# Nanobody mutations at the surface of a Macrococcus PepSY domain

Target, a PepSY domain-containing protein from Macrococcus (possibly a single domain of it): MNKKWWIGSSIVVAALVAGYLFSRRYRLMNPELLLEDMKKKFNGVESSFIVYTPERYKKFGVETQVYRGGVTTNFDNYKEEFEFIVDAYTGQLIDCVEMTHEN

Starting nanobody (VHH): QVQLQESGGGLVQAGGSLRLSCAASGRTSSLLVMGWFRQAPGKEREFVAAVSRIDGITYYADSVKGRFTISRDNAKNTVFLQMNSLKPEDTAVYYCAGGKRMSDVRNPDDYDYWGKGTQVTVSS

Computed backbone of the complex, before any changes:
Amino acid sequence: MNKKWWIGSSIVVAALVAGYLFSRRYRLMNPELLLEDMKKKFNGVESSFIVYTPERYKKFGVETQVYRGGVTTNFDNYKEEFEFIVDAYTGQLIDCVEMTHEN
Amino acid sequence: QVQLQESGGGLVQAGGSLRLSCAASGRTSSLLVMGWFRQAPGKEREFVAAVSRIDGITYYADSVKGRFTISRDNAKNTVFLQMNSLKPEDTAVYYCAGGKRMSDVRNPDDYDYWGKGTQVTVSS
Repeated sequence: MNKKWWIGSSIVVAALVAGYLFSRRYRLMNPELLLEDMKKKFNGVESSFIVYTPERYKKFGVETQVYRGGVTTNFDNYKEEFEFIVDAYTGQLIDCVEMTHEN
Repeated sequence: QVQLQESGGGLVQAGGSLRLSCAASGRTSSLLVMGWFRQAPGKEREFVAAVSRIDGITYYADSVKGRFTISRDNAKNTVFLQMNSLKPEDTAVYYCAGGKRMSDVRNPDDYDYWGKGTQVTVSS
């Protein structure tokens, strides 16, 4: 193998890396499927929503894209509202907060 | 609106085991995370372990990883901390905590409800 072969191999590797990084942008999970998965984790779901447009999210110096959504439940004589953030690439729950409605 | 009650503390020899329990009552459907913190005399309260109700993921402080196991029984709204291979430095008051937010489960300021604590003493 000579010098020209090594140059060609480097270009191919660079192209594969670039193609891999680009294709990761097309691997966002379907927000409807993520919402259905989230609803299964709650009891007595009355309503739910998810924002289909992913948004940029940065925490602890790490950047990703996320979907925001919410679930309203009526269970065991309590009505609760939850808002959540899931990673758009992995579906992992990043944040979930019970919204306080004391009255 | 949520009450937390710890149990299972006591005196144990180094190398021994204890199992702490924390029973939640009241508006328990609002709890998204339950965890354990501990405080030794003269030290800051430190994170020990937590578990998320929503995804079941568990979190551990590095100092207890491999020795302590957190688990839960959703039917009873109870969280357990199995503490094995106990060391004298594990001696502390252990507090159960519950939160309506899970974004930083290691931060005590993110928890909304606290138990009164149970003493764990590990003798040499």

The target site combined hydrophobic residues (F42, F82, L93, C96, V97) with acidic ones (E80, D95, E98). The nanobody's CDR1 lay near target Y78, E80 and F82, its CDR2 near K41 and F42, and its CDR3 along the strand from D95 to E98. Numbering is sequential along each chain rather than by an antibody scheme.

Nothing described here was made or assayed; all structures and effects on binding are computed. Each design was built from, and compared with, the best design so far, and mutations were kept only where stated.

## The CDR2 and CDR1 loops

R53->D + D55->F was predicted to be very harmful. Both CDR2 residues had only grazed the target, near K41, and the mutant could not be placed with confidence. Such light contacts did not explain the size of the loss.

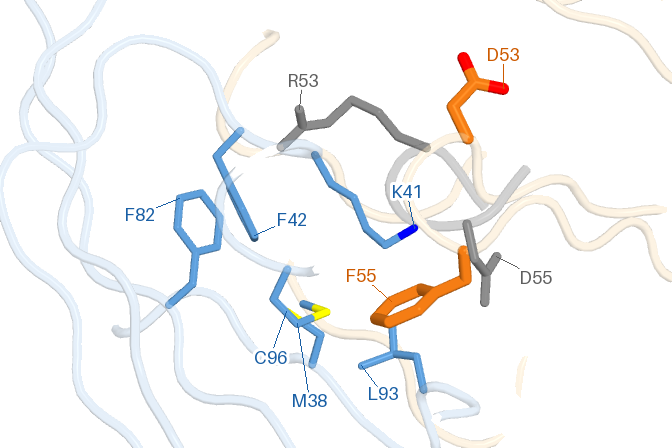
R53->D + D55->F overlaid on the earlier pose near target K41, F42 and L93, with old side chains gray, new ones orange and target residues blue. Dashes in these pictures mark polar contacts in a single prediction; only those that persist from model to model count as bonds in the text.

R27->E + S30->R, in CDR1, was predicted to be strongly harmful. Binder R27 had rested against target Y78, formed a salt bridge with E80 and hydrogen bonded to the K79 backbone, while S30 had touched target E98. No reliable pose emerged. A glutamate facing E80 might have been repelled, although the two mutations were not separated.

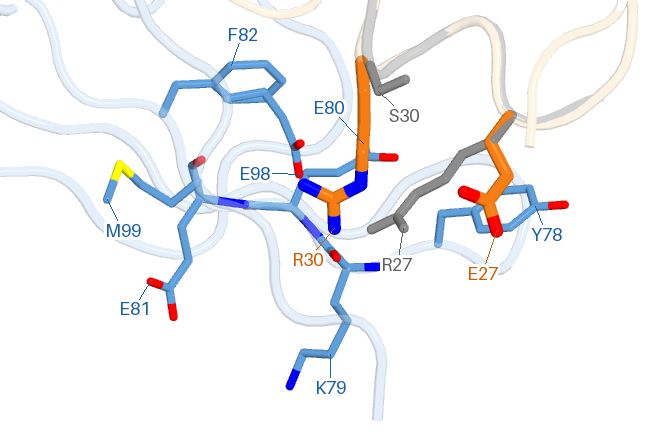
R27->E + S30->R overlaid on the earlier pose beside target Y78, E80 and E98.

For S30->G + L32->Q, the predicted harm was again large, and the binding mode became uncertain. Binder L32 in CDR1 had packed against target F82, C96 and V97, a nonpolar patch that probably suited glutamine poorly. Glycine at 30 may also have loosened the loop.

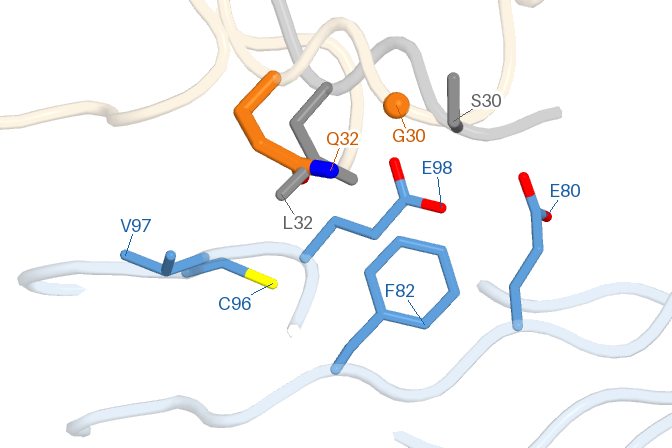
S30->G + L32->Q near target F82, C96, V97 and E98.

## CDR3 and the target strand

K100->Q + S103->T was predicted to be highly harmful. Binder K100 had paired with target E98 through both a backbone hydrogen bond and a salt bridge, and S103 had lain against target D95. Glutamine lacks the charge for that bridge, but without a dependable pose the loss could not be assigned to either mutation.

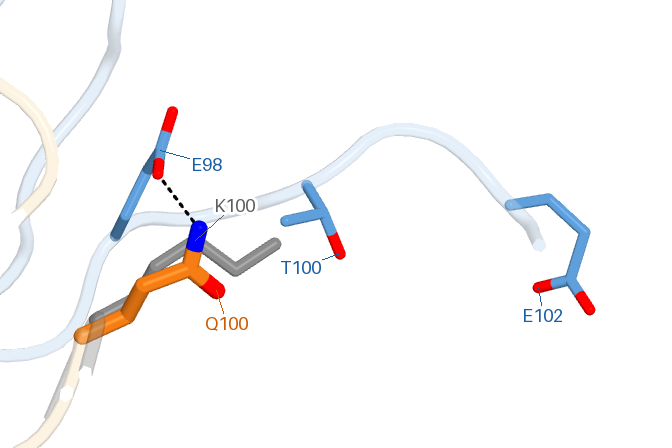
K100->Q beside target E98 and T100.

K100->Y + M102->S was predicted to be harmful. Binder M102 had packed against target L93 and C96, with a backbone hydrogen bond to C96. The mutant's placement was unresolved; it had given up both the lysine's charge and the methionine's nonpolar surface, and either could have mattered.

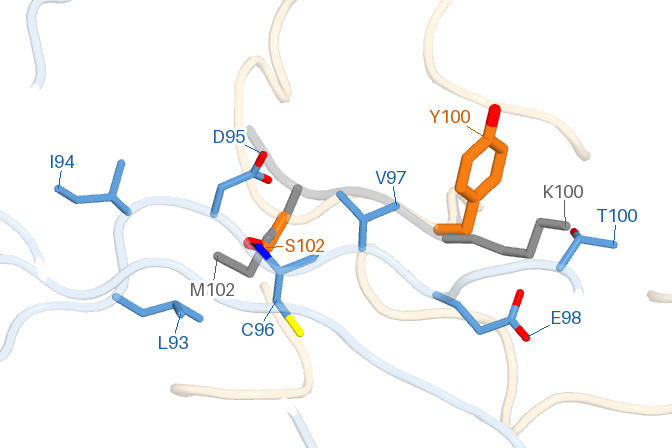
K100->Y + M102->S along the target stretch from L93 to E98.

M102->T was predicted to be helpful and was carried forward. Threonine lost the methionine's packing but kept the backbone pairing with target C96 and added another hydrogen bond to that residue's backbone. Binder R101 and S103 gained contacts with target D95, and binder D104 formed a salt bridge with target K59. A short, β-branched side chain favors an extended backbone and may have helped CDR3 settle along the strand.

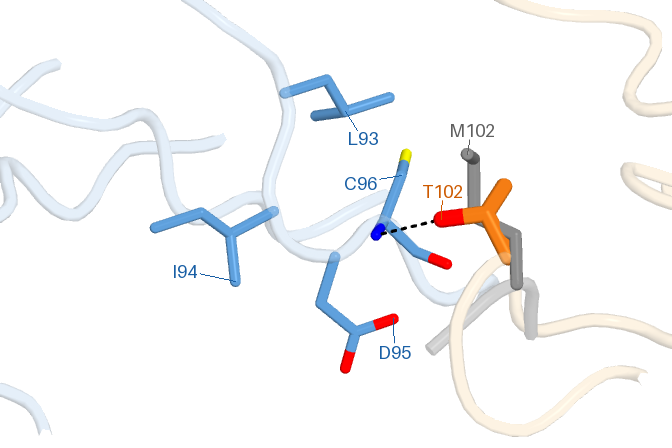
M102->T beside target L93, I94, D95 and C96.

## The hydrophobic patch and its charged rim

I54->L + D112->A was predicted to be helpful, and both mutations were kept. In CDR2, leucine preserved the isoleucine's packing against target K41, F42 and L93, reached C96 as well, and hydrogen bonded through its backbone to K41. Binder T102 gained a hydrogen bond to target D95. Position 112 in CDR3 had no stable target contact in either form, so leucine was the likelier contributor, though this design did not isolate it.

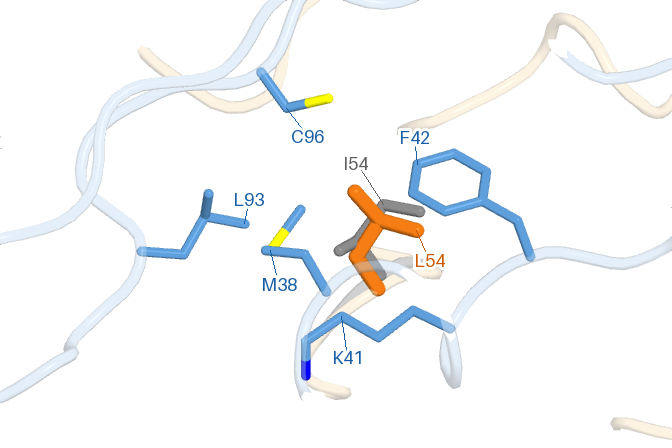
I54->L among target M38, K41, F42, L93 and C96.

R27->G on its own was predicted to be severely harmful. The salt bridge to target E80 and the hydrogen bond to the K79 backbone disappeared, and glycine merely brushed Y78 and E80. A new bond from the binder's S30 backbone to E80 did not make up for this. Arginine apparently supplied both useful charge and a long surface for packing.

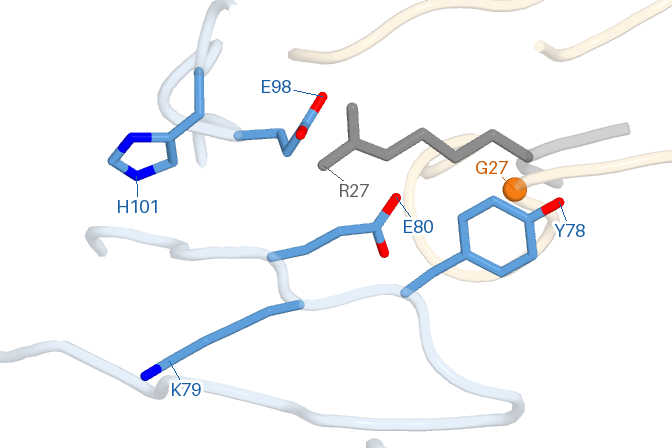
R27->G near target Y78, K79 and E80.

S30->E + D55->R was predicted to be very harmful and yielded no trustworthy pose. Binder S30 had adjoined target E98, where another carboxylate could be repelled. D55 had scarcely reached target L93, but arginine there would bring positive charge near target K41. Either effect was possible.

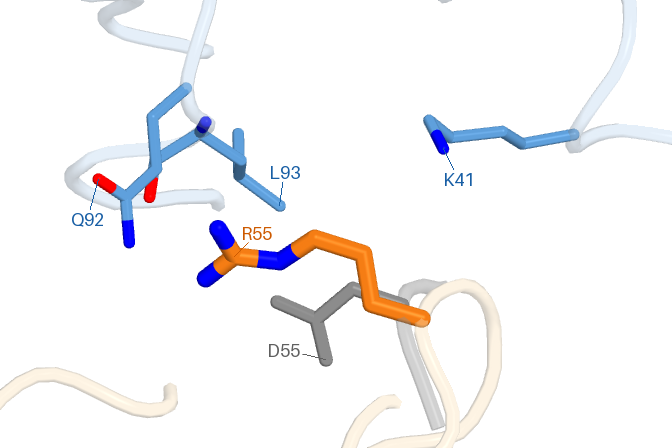
D55->R overlaid on the earlier pose near target K41, Q92 and L93.

The CDR3 pair R101->S + D104->E was predicted to be harmful. Serine hydrogen bonded to target D95 but lost the arginine's salt bridge to it and the packing against D95 and V97. Glutamate at 104 retained only a faint contact with target K59, and binder S103 lost its packing and a hydrogen bond with D95. The loss of both salt bridges was a plausible cause.

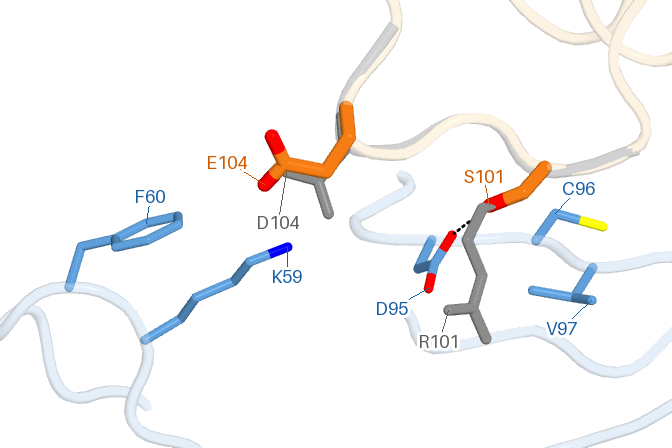
R101->S + D104->E near target K59, D95 and V97.

## CDR1 at target Y78 and E80

R27->I + L32->M was predicted to be harmful. Isoleucine still packed against target Y78 but made none of the arginine's contacts with K79 or E80. Methionine kept target F82 and C96 while losing V97, and binder K100 stopped packing against target E98. The binder's S30 backbone bonded to E80, without offsetting the changes.

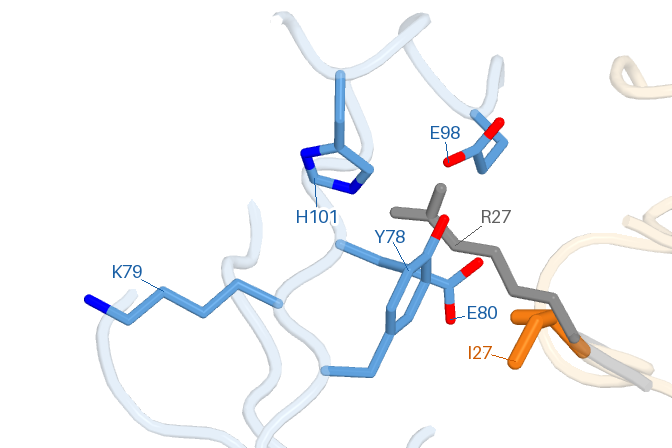
R27->I near target Y78, K79 and E80.

With R27->L alone, the prediction was also harmful. Leucine contacted only target Y78. This single mutation suggested that nonpolar packing could not replace the arginine's interactions with the E80 side chain and K79 backbone.

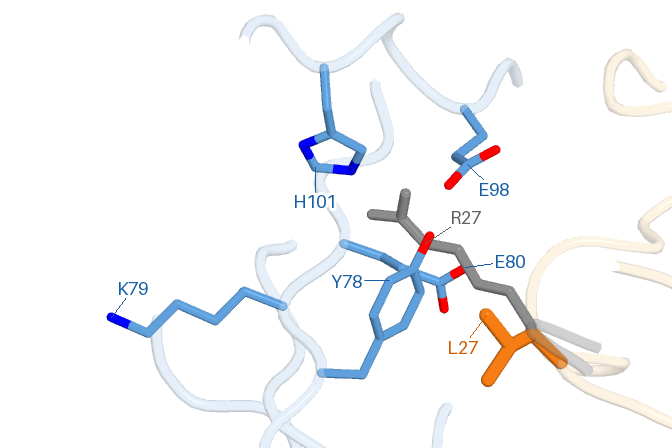
R27->L near target Y78, K79 and E80.

R27->I + L54->I was predicted to be harmful. Position 27 again kept only target Y78, and the binder's S30 backbone again bonded to E80. Isoleucine at 54 lost target C96 and the hydrogen bond to K41, while binder T102 lost its bond to target D95. This reversed the earlier contact gains, but the missing arginine could by itself have accounted for the outcome.

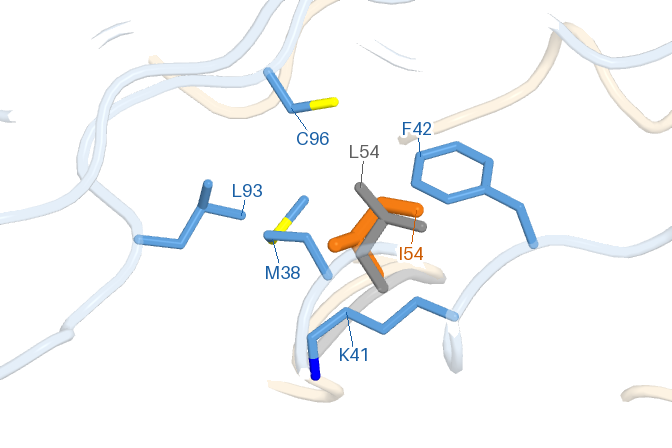
L54->I among target K41, F42, L93 and C96.

## Side chains around target F42, F82 and C96

R53->L + T102->V was predicted to be harmless, with no clear gain, and was not kept. Position 53 went from glancing contact with target F42 and F82 to no steady contact. Valine retained the backbone pairing with target C96 and packed against D95 and C96 in place of threonine's other hydrogen bonds. Binder R27, L54 and S103 each lost a contact. Because valine resembles threonine in shape, a compact, branched side chain seemed more important at 102 than a hydroxyl.

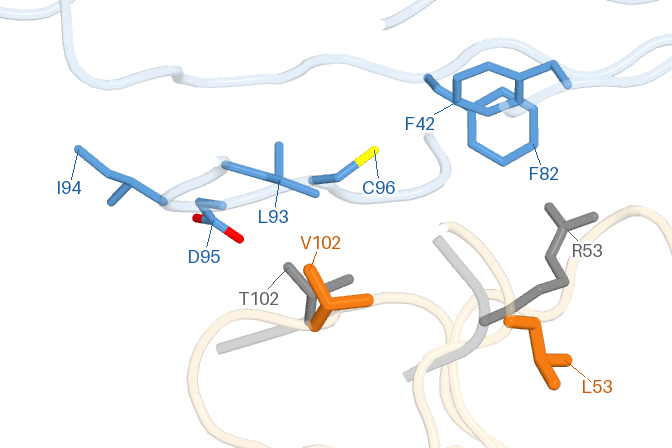
R53->L + T102->V near target F42, F82, D95 and C96.

G26->Q + S29->F, in CDR1, was predicted to be strongly harmful. Binder G26 had just reached target Y78, and S29 had hydrogen bonded to target E80. The mutant had no well-defined pose. Phenylalanine cannot make that side-chain bond, and the added bulk at either position may have distorted the loop.

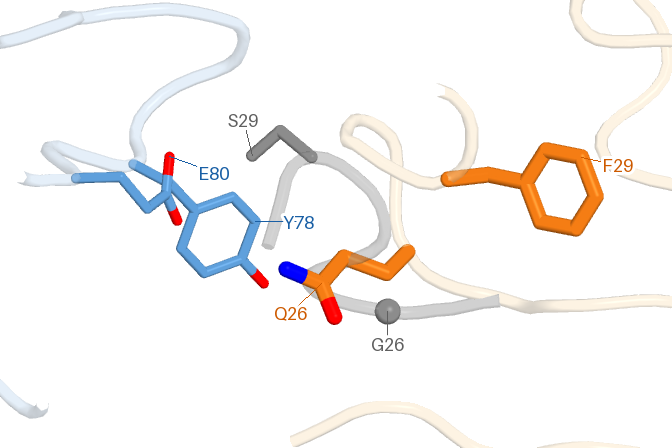
G26->Q + S29->F overlaid on the earlier pose beside target Y78 and E80.

S29->N + S52->N was predicted to be helpful and became the best design so far. Binder N29 exchanged the bond to target E80 for one to the N43 backbone and packed against F82, whereas N52 in CDR2 only skimmed target L93. Binder L32 reached target F42, and R27 gained a salt bridge to target E98 while losing its bond to K79. S30 now hydrogen bonded to E98 instead of packing against it, and binder K100 lost its salt bridge there. The rearranged CDR1 contacts pointed to N29, but neither asparagine was tried alone.

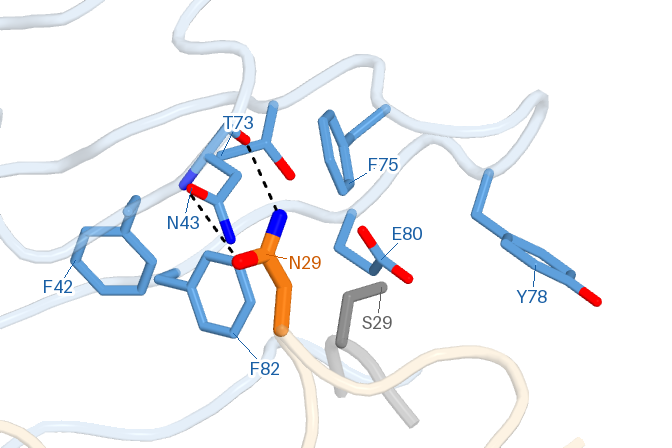
S29->N among target F42, N43, E80 and F82.

L54->Y was predicted to be highly harmful. Tyrosine kept its contacts with target K41 and L93 but lay against D37 and M38 instead of F42 and C96. The ring was probably too large for the hydrophobic space that leucine had occupied.

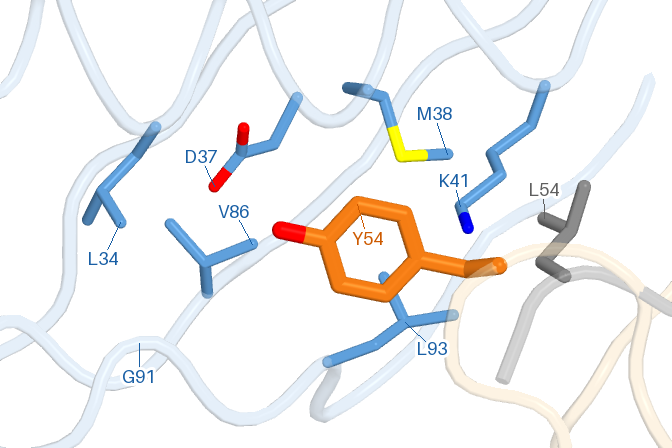
L54->Y near target D37, M38, K41 and L93.

For T102->K, the predicted effect was severely harmful. Lysine kept the backbone pairing with target C96 and lay along L93, I94 and D95, but lost threonine's other hydrogen bonds and made no salt bridge with D95. Binder S30, L32 and S103 also lost contacts. A long, charged side chain seemed to disturb the fit of both CDR3 and CDR1.

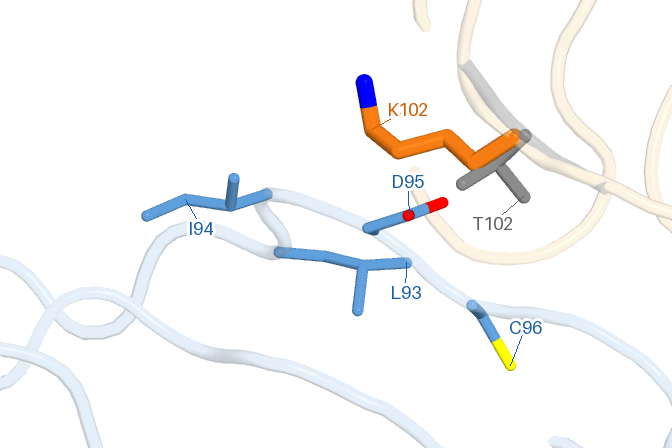
T102->K beside target L93, I94, D95 and C96.

## The interface as a whole

The best design overall carried S29->N + S52->N + I54->L + M102->T + D112->A. It was predicted to be a large improvement on the start, and its interface was modelled with confidence.

Final nanobody: QVQLQESGGGLVQAGGSLRLSCAASGRTNSLLVMGWFRQAPGKEREFVAAVNRLDGITYYADSVKGRFTISRDNAKNTVFLQMNSLKPEDTAVYYCAGGKRTSDVRNPDDYAYWGKGTQVTVSS

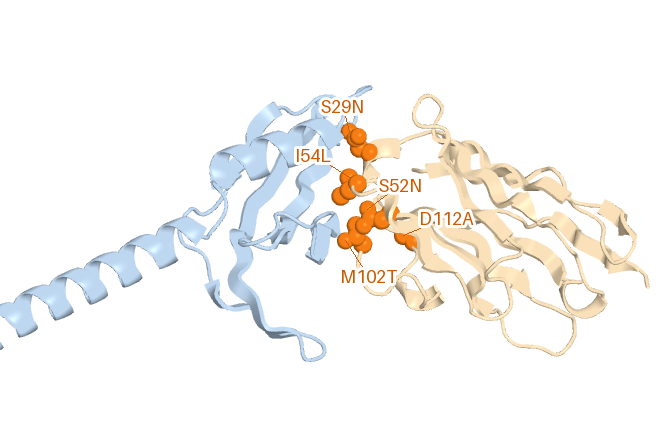
The final complex, with the target pale blue, the binder pale orange and side chains that differ from the start as orange spheres.

The predictions favored a binder that paired its CDR3 backbone with the target strand, at C96 and E98, and carried a short, β-branched residue at 102. Threonine was retained there and valine appeared comparable; methionine was less favorable and lysine much less so. Leucines at binder positions 32 and 54 covered the hydrophobic patch of target F42, F82, L93, C96 and V97, with the aromatic tyrosine strongly disfavored at 54.

At the acidic rim, the predictions favored arginine at binder position 27, spanning target Y78, E80 and E98; every design that replaced it fared worse. With evidence only from paired mutations, they also supported L32, basic residues at binder positions 100 and 101, asparagine at 29, and serines at 30 and 103 to hydrogen bond with target E98 and D95. They argued against placing acidic side chains opposite target E80 or E98, and against long or bulky residues where compact ones fitted.